# Swapping residues in a nanobody against a DeoR-type protein

The starting design was a 120-residue nanobody, modelled with all three CDR loops against an HTH DeoR-type domain-containing protein from Enterobacterales.

Target sequence: MARMATMKASRCRQRVTGQGERLIRLTMALFYGQTISVRYIIRQFDVSPRTARRDLTHLAFVLESAGPHRWRLAPSLKP

Starting nanobody: ELQLVESGGGLVQAGGSLTVSCAASGDVDIFLSMGWSRQAPGKERELVAEISNRGNIKYADTVKGRFTISRDNAKNTLYLQMNSLKPEDTAMYYCAATYIDEEGDKAYHWGQGTQVTVSG

The two are predicted to dock like this:
């Protein structure tokens, strides 16, 4: 008990938004009619441009273009 | 930097088999699909086969049943196994990838090509 109860003063850590949480939140935003972009993902989640492109790549199968740089939920889901 | 390097081309007799490979390096996590296109002298470049990052595969009608596309994700290498080759399969074979660019748009990246020549 004593060893496990001893905590470093610096154990408090800033929460990091993982890919799974980001993809769920992006999917929810898309469902409610929002468009997304690389810039939107960077600003919303404070992630690198490469991470934002990777998130878009994972979602691309349910997206359609909404103009330059922007994407929205496709009305028809793909097989 | 993104690179696609094809290899394995050569001269083969009609009815023979050949496998071409495409090694991908760089930011491969952003690829939507990879594929093979070919261009014969005096002809337009045409899609031969494509595999998406979800595993969906498409073939041109002219190669269906004879060619097989596959990808080794651990090695980031794309393969095209070509069987029952015909003289009309003679072409420069190009590896290509579609990806999400820095602006967030779909873009293409092409390799330098590997020559396949079918004689007889």
């Amino acid at each position: 008990m004593a060893r496990m109860a001893t905590m470093k003063a610096s154990r408090c850590r800033q929460r990091v938004t993982g890919q799974g949480e980001r993809l769920i939140r992006l999917t929810m935003a898309l469902f409610y009619g929002q468009t997304i972009s690389v810039r939107y993902i960077i600003r919303q989640f404070d992630v690198s441009p490469r991470t934002a492109r990777r998130d878009l790549t994972h979602l691309a199968f349910v997206l359609e273009s909404a103009g330059p740089h922007r994407w929205r939920l496709a009305p028809s889901l793909k097989p | 930097e993104l690179q696609l390097v094809e290899s394995g081309g050569g001269l083969v007799q009609a009815g023979g088999s050949l496998t071409v490979s495409c090694a991908a390096s760089g930011d491969v996590d952003i690829f939507l699909s990879m594929g093979w296109s070919r261009q014969a002298p005096g002809k337009e470049r045409e899609l031969v086969a494509e595999i998406s990052n979800r595993g969906n595969i498409k073939y041109a009608d002219t190669v269906k049943g004879r060619f097989t596309i596959s990808r080794d994700n651990a090695k980031n290498t794309l393969y095209l196994q070509m069987n029952s080759l015909k003289p009309e399969d003679t072409a420069m074979y190009y590896c290509a990838a579609t990806y999400i660019d820095e602006e967030g748009d779909k873009a293409y990246h092409w390799g330098q090509g590997t020559q396949v020549t079918v004689s007889g």

Every structure and outcome here came from computational prediction, and nothing was measured at the bench. Residues are numbered sequentially along each chain, without an antibody scheme.

In CDR1, D27 formed a salt bridge with target R50, and D29 with target R50 and R54, while I30 and L32 rested on target R53 and T57. In CDR2, the nanobody's own R54 lay against target F61. In CDR3, I100 and D101 hydrogen-bonded through their backbones to target R53, and residues 103 to 105 met target H69 and W71.

## D101N and G104S

The first candidate paired D101N with G104S in CDR3 and was predicted to be deleterious. Position 101 lost its backbone hydrogen bond to target R53, while S104 added bonds to the backbone of target V38 and H69. Neither swap could be blamed alone, and the starting nanobody remained the working design.

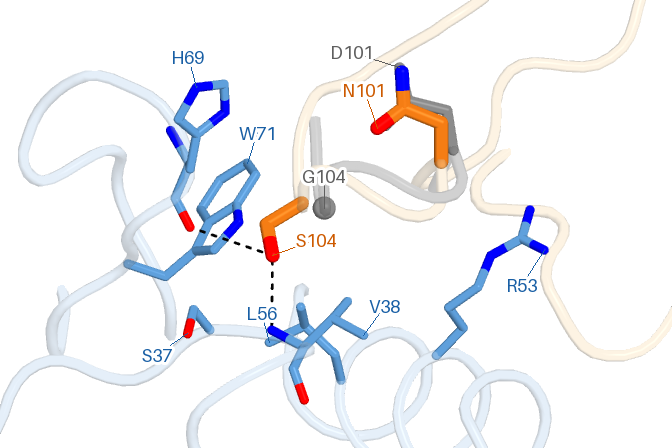
D101N and G104S with target S37, V38, R53, L56, H69 and W71, showing old side chains in gray, new ones in orange and target residues in blue. Throughout, dashed lines are the polar contacts of just the one model drawn; the description keeps to bonds found in a majority of the models.

## R54K

R54K, in CDR2, was predicted to be deleterious. Lysine kept the positive charge and still leaned on target F61, so perhaps arginine's flat guanidinium group suited the aromatic ring better.

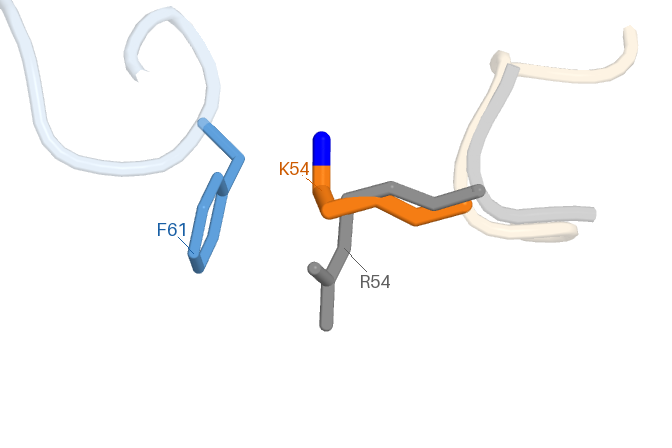
R54K beside target F61.

## Y99D and I100L

Together, the CDR3 swaps Y99D and I100L were predicted to be strongly deleterious. Y99 had only grazed target R53, whereas I100 had hydrogen-bonded to it and rested on target W71. The candidate could not be placed reliably, leaving the cause unclear.

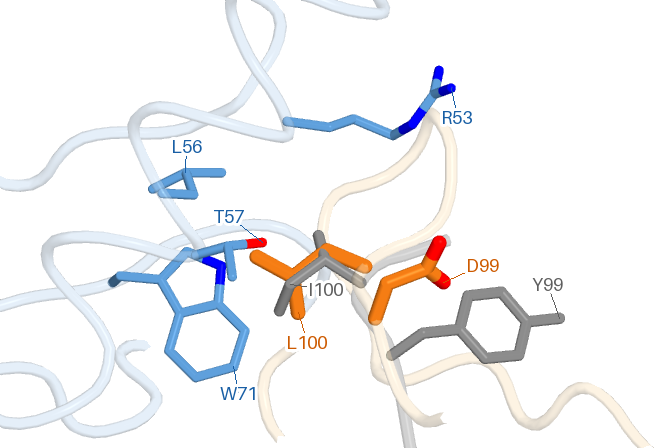
Y99D and I100L with target R53, L56, T57 and W71.

## E102W

For E102W in CDR3, the prediction was strongly deleterious. The glutamate had merely brushed target V38 and R53, yet with tryptophan no dependable complex emerged. Added bulk or the loss of negative charge near the target's arginines may have been responsible.

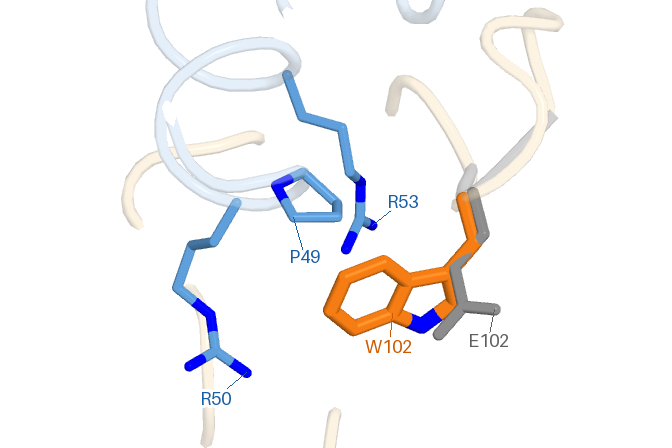
E102W with target P49, R50 and R53.

## F31I

The CDR1 swap F31I was predicted to be beneficial and entered the working design. Both side chains hardly reached target T57, but the nanobody's I100 now settled against that threonine. The smaller residue may have helped indirectly, by letting the loops adjust.

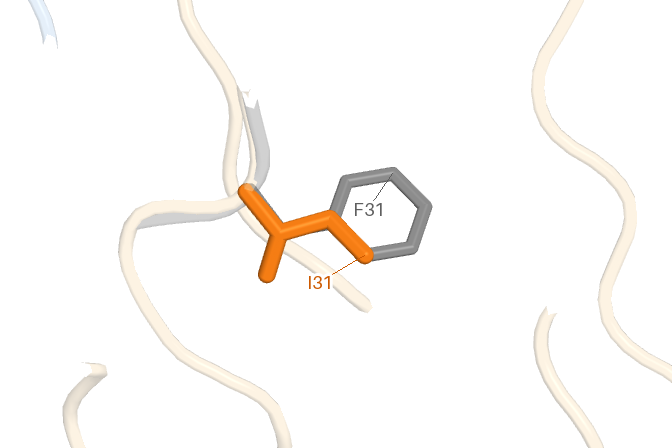
F31I, with no target residue near enough to draw.

## R54Y

R54Y came out as deleterious in the prediction. Tyrosine preserved the CDR2 contact with target F61 and added a hydrogen bond to the backbone of target H58. Those contacts did not explain the setback.

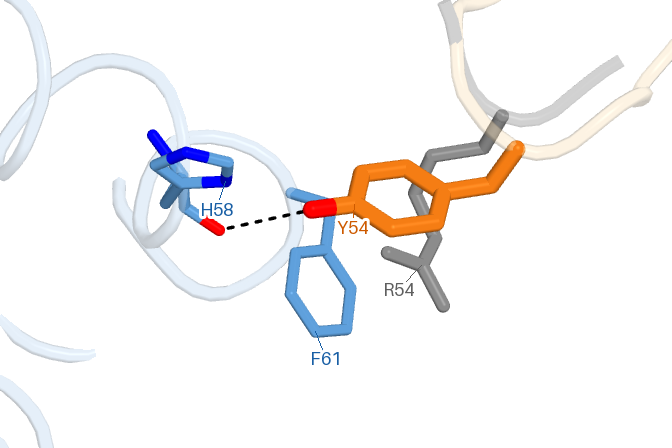
R54Y with target H58 and F61.

## D101W

Back in CDR3, D101W was predicted to be strongly deleterious. The backbone of D101 had bonded to target R53, and the tryptophan candidate found no convincing placement. A large ring may not have fitted this part of the loop.

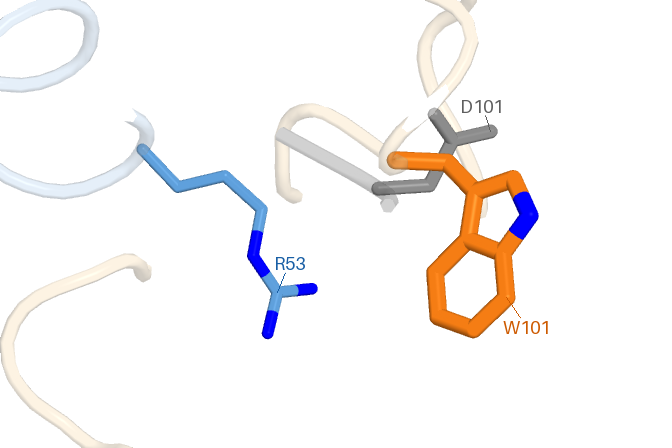
D101W beside target R53.

## I30D

I30D, in CDR1, drew a strongly deleterious prediction. Aspartate traded packing against target R53 for salt bridges with target R50 and R53, while nanobody I100 lost its contact with target T57. The new ion pairs may not have repaid the cost of partly burying a charge.

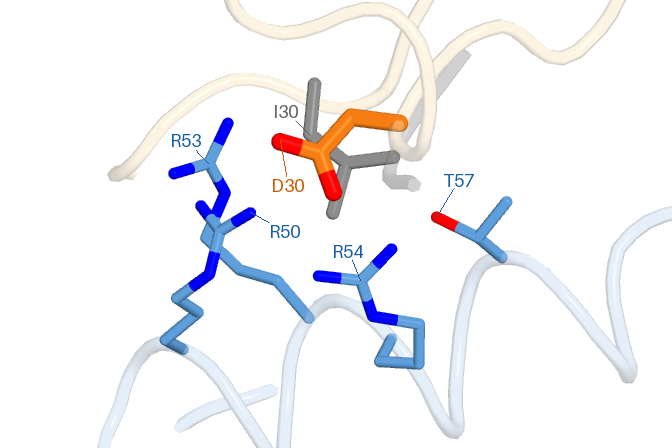
I30D among target R50, R53, R54 and T57.

## I100Q

Swapping in glutamine with I100Q was predicted to be strongly deleterious. This CDR3 isoleucine had rested on target T57 while its backbone bonded to target R53. No trustworthy arrangement was found with glutamine, suggesting that a flexible polar side chain could not replace that packing.

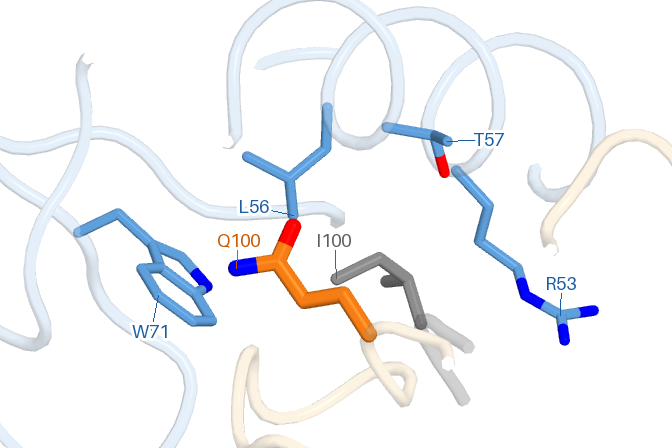
I100Q laid onto the earlier design's pose, with target R53, L56, T57 and W71.

## R54G

Removing a CDR2 side chain with R54G was predicted to be deleterious. Where arginine had covered target F61, glycine made no lasting contact, which probably accounted for the loss.

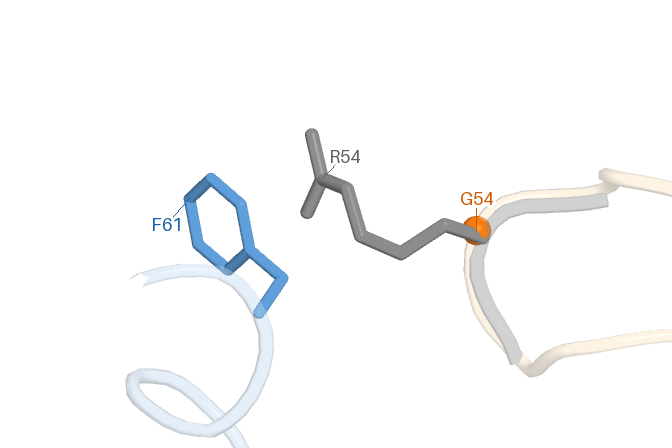
R54G with target F61.

## I30T

With I30T, the predicted effect was beneficial, and the swap joined F31I in the working design. Threonine still lay against target R53, and nearby in CDR1, D27 gained a salt bridge to that arginine. Branched like isoleucine but smaller, and uncharged unlike aspartate, it may have kept the packing while making room for that pairing.

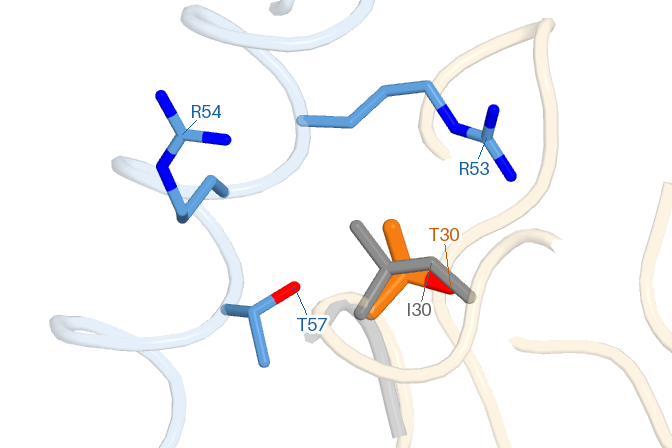
I30T with target R53, R54 and T57.

## R54Y, alongside T30

Tried on the updated working design, R54Y was again predicted to be deleterious. Tyrosine sat on target F61, as arginine had, and this time bonded to that residue's backbone. Once more, an extra hydrogen bond did not make a better candidate.

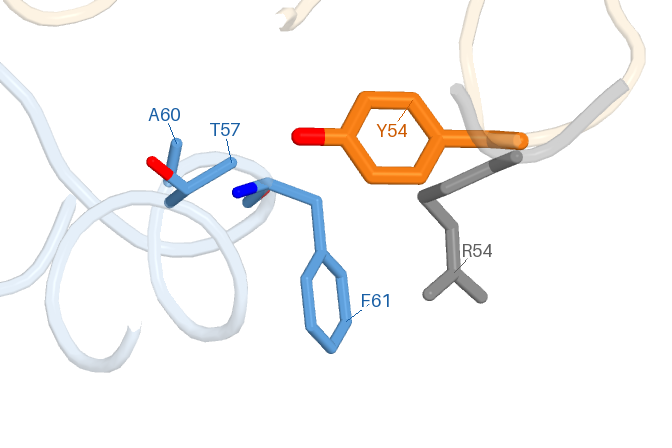
R54Y with target T57, A60 and F61.

## L32S and E102Q

The candidate carrying L32S in CDR1 and E102Q in CDR3 received a strongly deleterious prediction. Packing faded to a light touch at both sites, against target T57 and R53 respectively, although nanobody N53 gained a bond to the backbone of target T57. Lost hydrophobic surface, lost charge or both could have mattered.

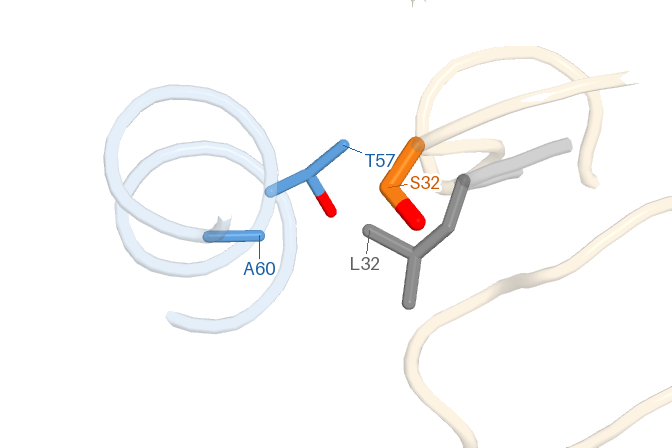
L32S with target T57 and A60.

## G26L

G26L, early in CDR1, was predicted to be deleterious. Glycine had skimmed target R50, and leucine held no consistent contact. Two salt bridges also disappeared, from nanobody D27 to target R53 and from nanobody D29 to target R50. Glycine's flexibility may have helped aim those aspartates.

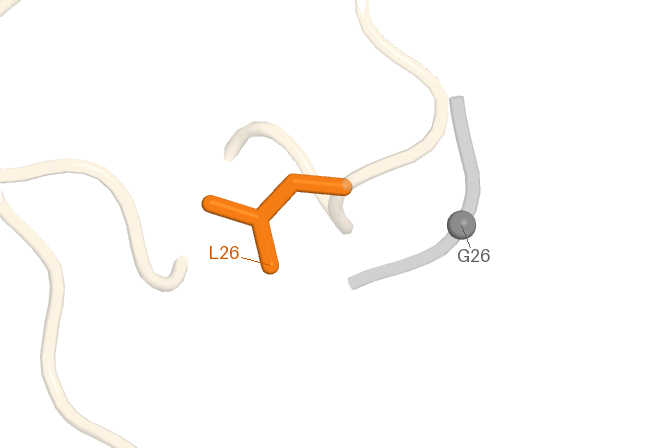
G26L, with no target residue close enough to show.

## Y99K

The prediction for Y99K in CDR3 was strongly deleterious. Tyrosine had scarcely met target R53, and lysine put a positive charge close to it. Repulsion plausibly outweighed a new hydrogen bond from nanobody T30 to the same arginine.

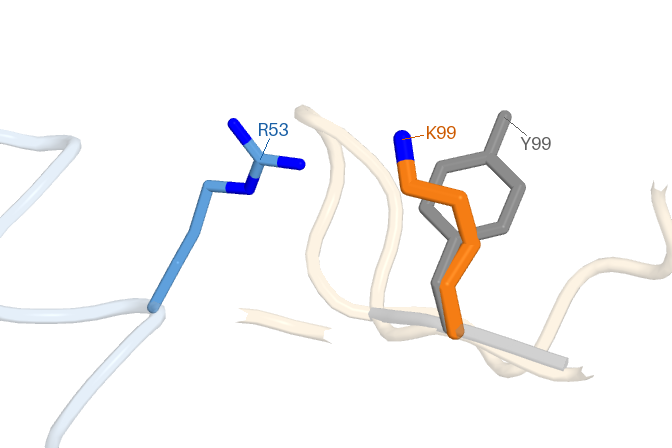
Y99K beside target R53.

## D27K and R54G

Combining D27K in CDR1 with R54G in CDR2 was predicted to be strongly deleterious. K27 still touched target R50, but both salt bridges were gone and its charge sat near target R53. Nanobody positions 54 and 100 also let go of target F61 and T57. R54G alone had cost less on an earlier working design, so the charge reversal probably added harm.

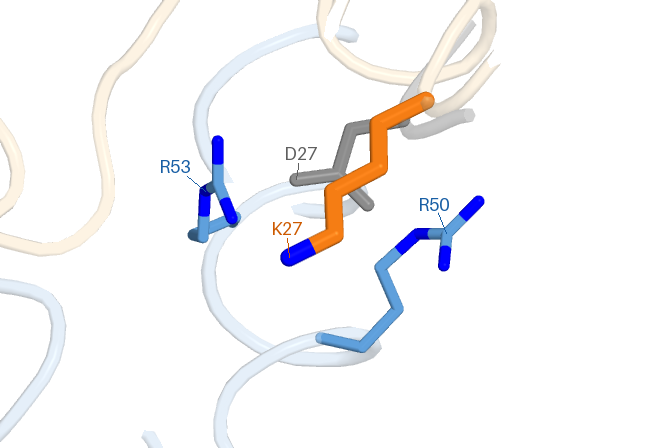
D27K with target R50 and R53.

## L32I and D101N

Pairing L32I in CDR1 with D101N in CDR3 was predicted to be beneficial, and both were kept. Position 32 shifted its packing from target T57 to A60, while N101 retained the backbone bond to target R53. Nanobody D27 and D29 gained packing against target R50, as did K106 against target W71. Neither swap was tried alone, so the credit belonged to the pair.

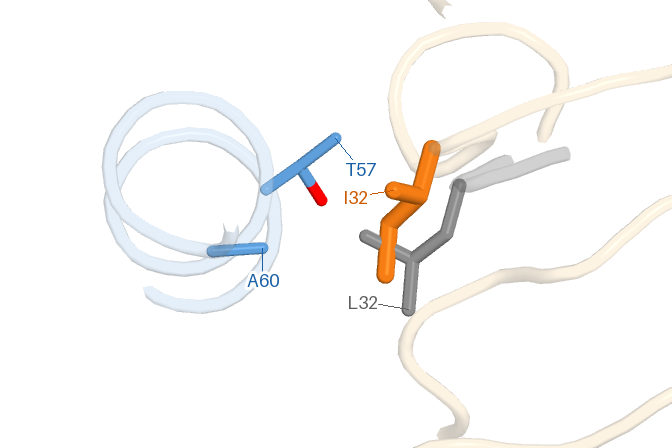
L32I with target T57 and A60.

## F31I, I30T, L32I and D101N together

The best design carried these four swaps. Their combined effect was predicted to be strongly beneficial relative to the start, and the interface was modelled with confidence.

Final nanobody: ELQLVESGGGLVQAGGSLTVSCAASGDVDTIISMGWSRQAPGKERELVAEISNRGNIKYADTVKGRFTISRDNAKNTLYLQMNSLKPEDTAMYYCAATYINEEGDKAYHWGQGTQVTVSG

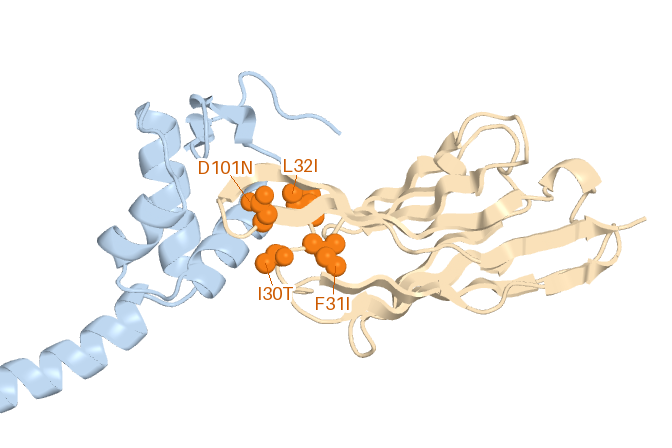
The whole final complex, with the target in pale blue, the nanobody in pale orange and side chains that differ from the start as orange spheres.

So what did this target want? The predictions favored aspartates at nanobody positions 27 and 29, facing target R50, R53 and R54, with glycine at 26. Further along CDR1, they preferred small, uncharged threonine at 30, isoleucine over phenylalanine at 31, and an aliphatic side chain at 32 near target T57 and A60. In CDR2, arginine at 54 suited target F61 better than lysine, tyrosine or glycine.

In CDR3, they favored isoleucine at 100 against target R53, L56 and T57, and a compact aspartate or asparagine at 101, with both backbones bonded to target R53. Nanobody residues 103 to 106 held target H69 and W71, though that stretch was little explored.

The predictions argued against positive charge at nanobody positions 27 or 99, aspartate at 30, glutamine at 100 and tryptophan at 101 or 102. Even on this arginine-rich surface, a new salt bridge or hydrogen bond was no guarantee of a better design.